The target is a head decoration protein from Gammaproteobacteria, possibly a single domain of it. The site consists of a strand near its N terminus and a neighbouring surface of strands and loops, which a 72-residue minibinder meets with its first strand and first helix.

Target sequence: MTASSSVTTFSPDNLIAGHTPPIANDTGTLITGQNLARGAVLGRIAASGKLNLCVNTAVDGSDVPVGILVEAIDASAADKICQLYVGGCFHSDELVWDATFNTDPEKVAAFDGTPIVLR

Starting binder: SIHVYEVPVGSYDAMYRMMSVLLNKYGSDDIFPPDKKIIEAAEKDSILKDKNGREFRFKKEDGYYRIYVYED

A model of the two together, with the target as the first chain:
């Protein structure tokens, strides 16, 4: 009986725009109900410390971006461990935003005071 | 079955992407991160076990760092 095998190759893509500021990563918990793609802009829910998609109109504290999702995660059924960029230089047009962020100035201003720079 | 996860040598962003997937899939937070531990293991063609006994074999080959995971 032949054993099955698979190969998953990870490659750089177009999300990272440069090395200034340098990339910084962190680990977090993506809350149940979220199903997000690489590059999703994340907020933090103040009461739990868990992450979700940053929604500009949120009233739970997750209206302020804290990072950018490193890799797609399906947390539809349960909380999931994820990694996020918390510093670095990223292409603005490669980010995934909630519809409550409507304009480029609004998106750039959301990261004011953070180590994240959009280009 | 055998699952292979690979990143090009010198691609630290791809390394973090791979670590994110492996951490989520296997929960091996005693192995992933840090990336330095993974690179050292791959240079030595070595096997690491996570806290649950799952074995990961690390190799540097063909211009890649590779992690072999053996699943039932």

All structures and binding effects here are computed, not measured, and may be mistaken. Each mutant is built from the best design so far, called the parent. Target residues are always labelled as such; all others belong to the binder.

We begin with I2→R, in the first strand, where I2 makes backbone hydrogen bonds with target S4 and S6. Predicted recognition of the target is intact. Arginine keeps these bonds and adds one to target S5, to no evident advantage, so the parent stays.

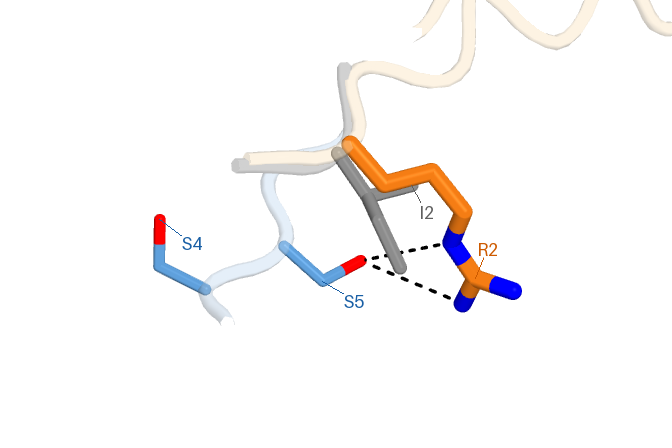
I2→R beside target S4 and S5, with the old side chain gray, the new one orange and target residues blue. Only one of the repeated predictions is pictured each time, with dashes for its possible hydrogen bonds; the discussion ignores those that don't recur across predictions.

Y16→L alters a helix residue that rests against target N25. The modelled interaction benefits, and this mutant becomes the parent. Leucine retains N25, reaches target Y85 and hydrogen-bonds through its backbone to target Q83. Nearby, Y12 meets target I23. The smaller side chain probably lets the helix settle more snugly.

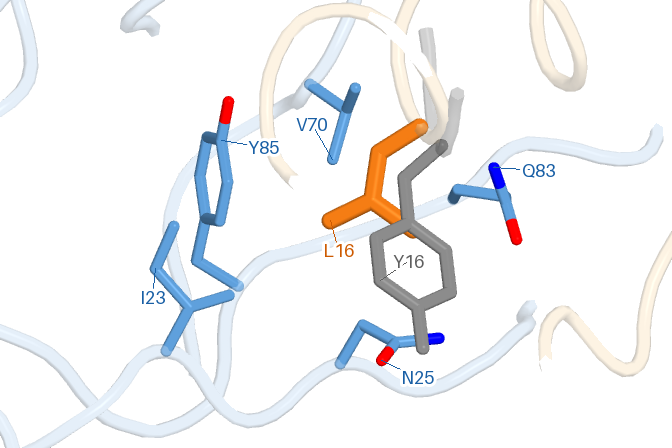
Y16→L among target I23, N25, V70, Q83 and Y85.

The next mutant combines I2→A, S11→R and L16→I. I2 pairs with the target strand, loop residue S11 grazes target P12, and L16 has the contacts just described. Prediction places it below the parent. A2 keeps the pairing, R11 leans on target P12 and I16 adds target V70, but D13 loses its salt bridge to target R38 and hydrogen bond to target Y85. Those losses may be the cost, though no single replacement can be blamed.

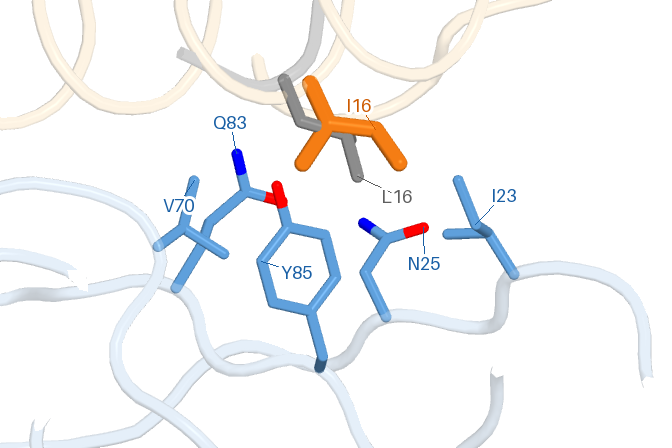
L16→I with target I23, N25, V70, Q83 and Y85.

Y5→L replaces a ring lying against target T8 and F10. Predicted recognition is poorer. Leucine touches only F10, suggesting that the broad ring covers this face of the strand better.

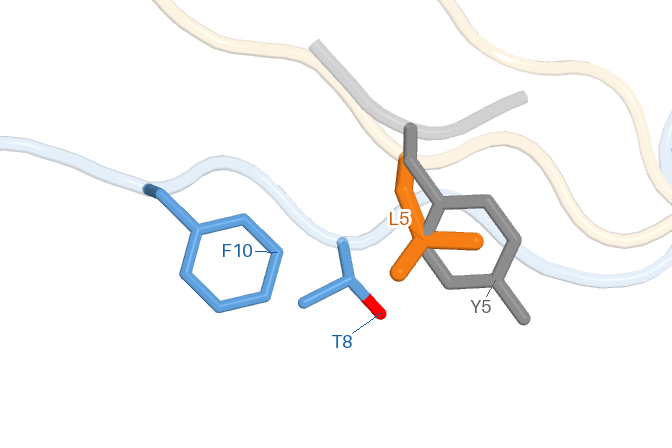
Y5→L beside target T8 and F10.

S20→R changes a small helix residue that touches target E71 and hydrogen-bonds to target Q83. The computed interaction suffers greatly, and no reliable pose emerges. Although the nearby glutamate might seem to invite a positive charge, there is probably no room for arginine.

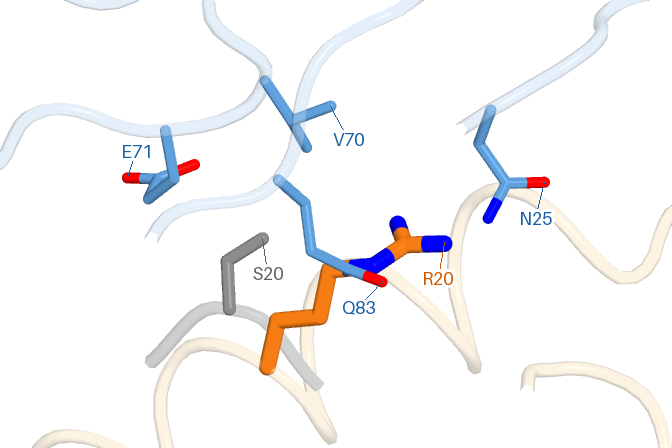
S20→R laid onto the parent's pose, near target N25, V70, E71 and Q83.

E6→G removes a side chain that contacts target V7 and T9 and hydrogen-bonds to the latter, while its backbone pairs with target T8 and F10. Modelling puts the mutant far below the parent. Only the backbone bonds survive. Besides giving up contacts, glycine is flexible and probably loosens the strand.

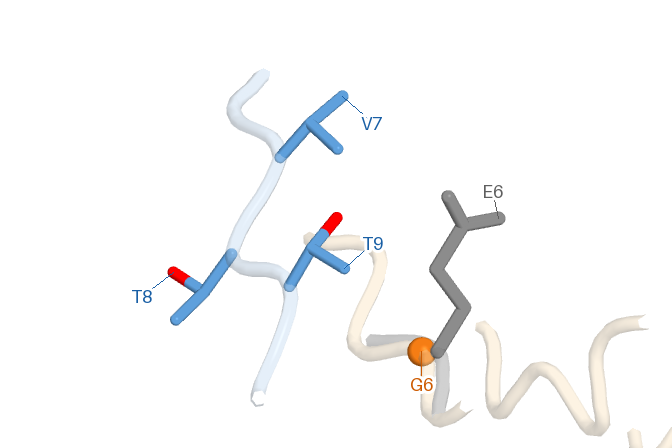
E6→G opposite target V7, T8 and T9.

Now take E6→Q, V7→A and Y70→D together. E6 holds the contacts just listed, binder V7 lies against target F10, and Y70, in the fourth strand, has no lasting target contact. Predicted recognition is better, and all three are carried forward. Glutamine preserves glutamate's contacts, alanine only brushes target F10, and D70 stays off the interface. D13 gains contact with target Y85, but the contacts neither explain the gain clearly nor single out a replacement.

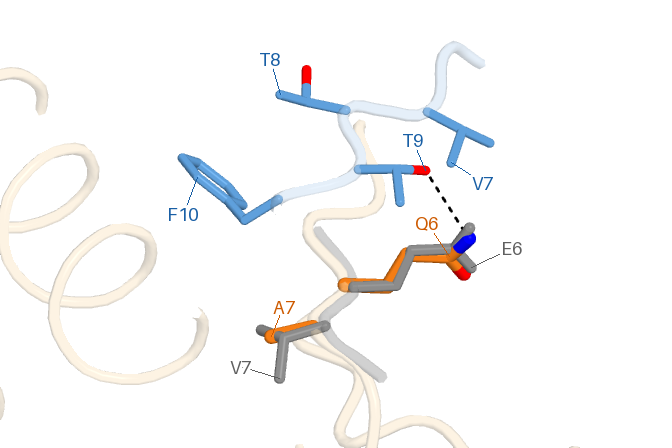
E6→Q and V7→A along target V7, T8, T9 and F10.

V4→I enlarges a residue that pairs with target S6 and T8 and touches target V7. The modelled interaction is essentially unaffected, so valine stays. Isoleucine makes the same contacts, as suits another β-branched, strand-favoring residue.

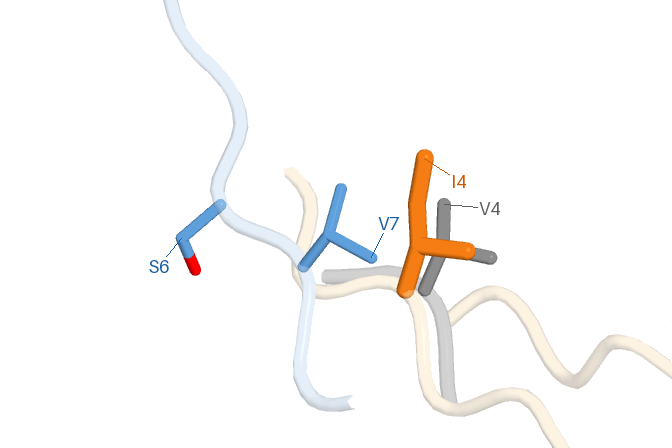
V4→I next to target S6 and V7.

P8→V acts at the end of the first strand, where proline hardly reaches target F10. The mutant is predicted to outrank the parent and takes its place. V8 forms backbone hydrogen bonding with target F10 and contacts target S11, while binder S11 settles against target P12. Proline lacks an amide hydrogen and fits strands poorly, so valine plausibly lets the pairing run further.

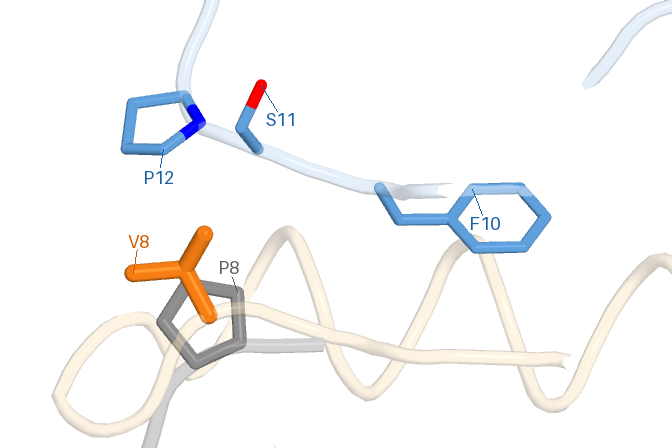
P8→V near target F10, S11 and P12.

A7→R replaces the alanine that skims target F10. Predicted recognition is much poorer. Arginine gains no real contact, and V8 and S11 lose the ones just acquired. A long, charged side chain apparently disturbs the end of the strand.

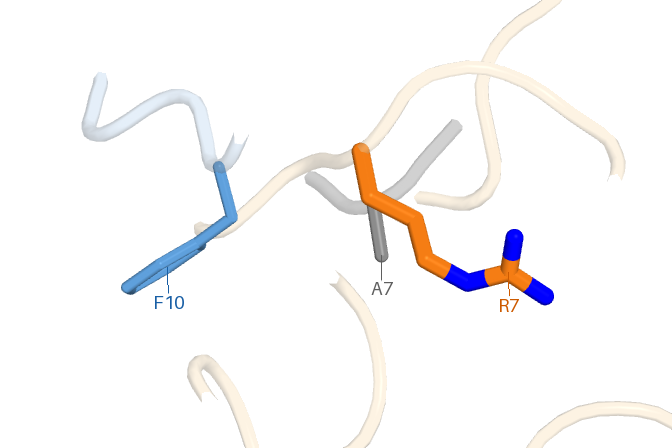
A7→R beside target F10.

D35→N neutralizes a loop residue with no persistent target contact. The computed interaction is about unchanged, and the parent is kept. Asparagine also stays clear of the target, so this charge seems to matter little.

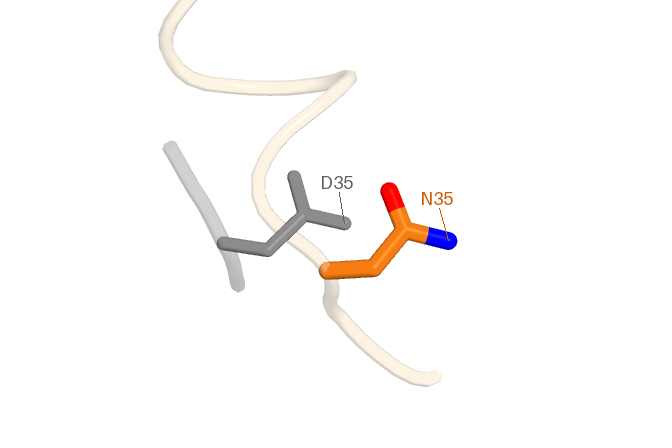
D35→N, with no target residue close enough to draw.

Q6→E restores the original residue where glutamine contacts target V7 and T9 and pairs with target T8 and F10. Modelling places it level with the parent, which stays. Glutamate makes the same contacts. Given the glycine result, length and hydrogen bonding seem to count here more than charge, and E6→Q alone is unlikely to explain the triple mutant's gain.

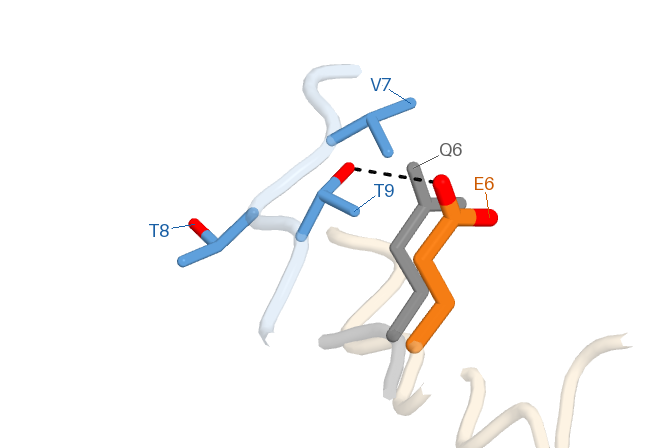
Q6→E opposite target V7, T8 and T9.

D13→Q changes a helix residue that forms a salt bridge with target R38, hydrogen-bonds to target Y85 and touches target I16 and I23, while sitting near the like charge of target D13. Predicted recognition is far poorer. Glutamine hydrogen-bonds to target R38 and the backbone of target D13, but loses the salt bridge and the contacts with target I23 and Y85. The short carboxylate evidently earns more than the nearby repulsion costs.

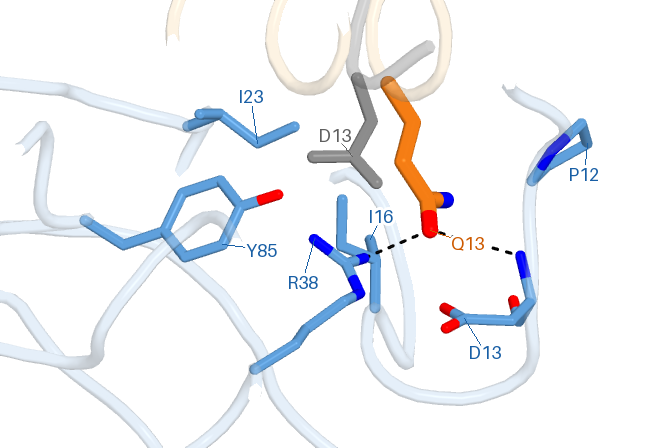
D13→Q among target P12, D13, I16, I23, R38 and Y85.

R17→E reverses a charge one helical turn along. Arginine lies against target F10 and R38, despite the latter's like charge, and forms salt bridges with target D13 and E71. The modelled interaction suffers severely, leaving no dependable pose. Glutamate would face two acidic partners, probably turning attraction into repulsion.

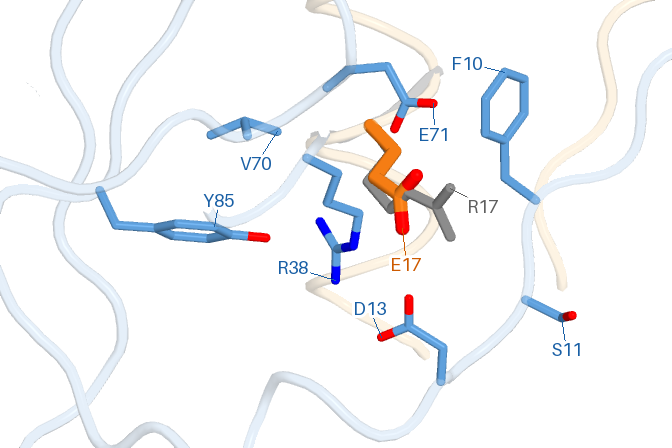
R17→E laid onto the parent's pose, with target F10, D13, R38 and E71 among its neighbours.

N24→Y alters a helix residue that touches target I73 and hydrogen-bonds to the backbone of target I81. It is predicted to rank with the parent and is not adopted. Tyrosine keeps I73 and reaches target D74 and K80, perhaps offsetting the lost hydrogen bond with extra surface.

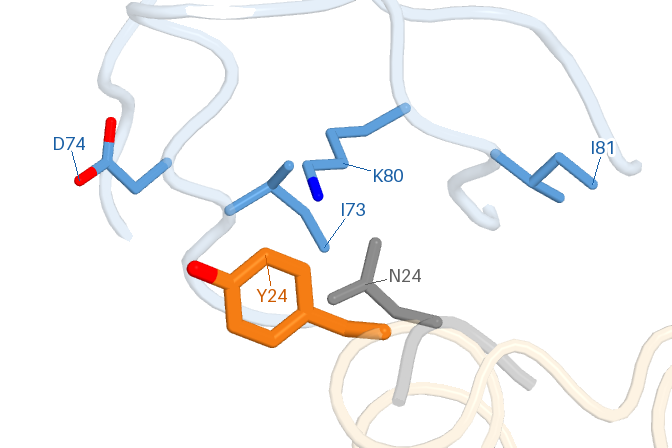
N24→Y near target I73, D74, K80 and I81.

I2→Y returns to the residue whose backbone pairs with target S4 and S6. Predicted recognition is intact, and the parent stands. Tyrosine only grazes those serines, while H3 gains a hydrogen bond to target T8. This tip of the strand appears to contribute little.

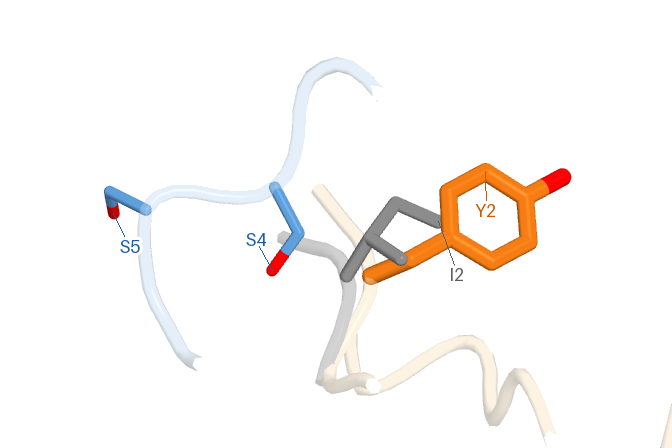
I2→Y beside target S4 and S5.

The best design overall is the one reached with P8→V, which also carries Y16→L, E6→Q, V7→A and Y70→D. It is predicted to bind far better than the start, with a confidently modelled interface.

Final binder: SIHVYQAVVGSYDAMLRMMSVLLNKYGSDDIFPPDKKIIEAAEKDSILKDKNGREFRFKKEDGYYRIYVDED

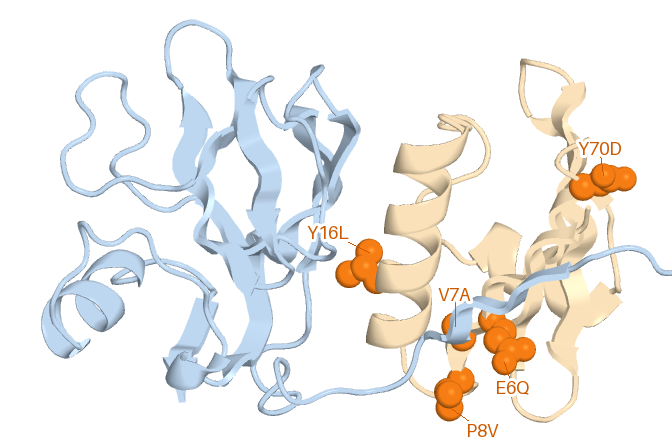
The final complex, with the target pale blue, the binder pale orange and side chains that differ from the start as orange spheres.

The predictions favor a binder strand paired with the target from S4 through F10. Along it, they favor a β-branched residue at 4, tyrosine over leucine at 5, glutamine or glutamate at 6, a small residue at 7 and valine over proline at 8. On the helix, they favor aspartate at 13 for target R38 and Y85, arginine at 17 for target D13 and E71, leucine at 16 against target N25, V70 and Y85, and a small polar residue at 20 for target Q83. A14, M18 and V21 cover target F10 with nonpolar side chains, though they go untested. Positions 2, 24 and 35 tolerate the single replacements tried. The changes predicted to cost most, and so to avoid, are glycine at 6, arginine at 7 or 20, and giving up the matched charge at 13 or 17.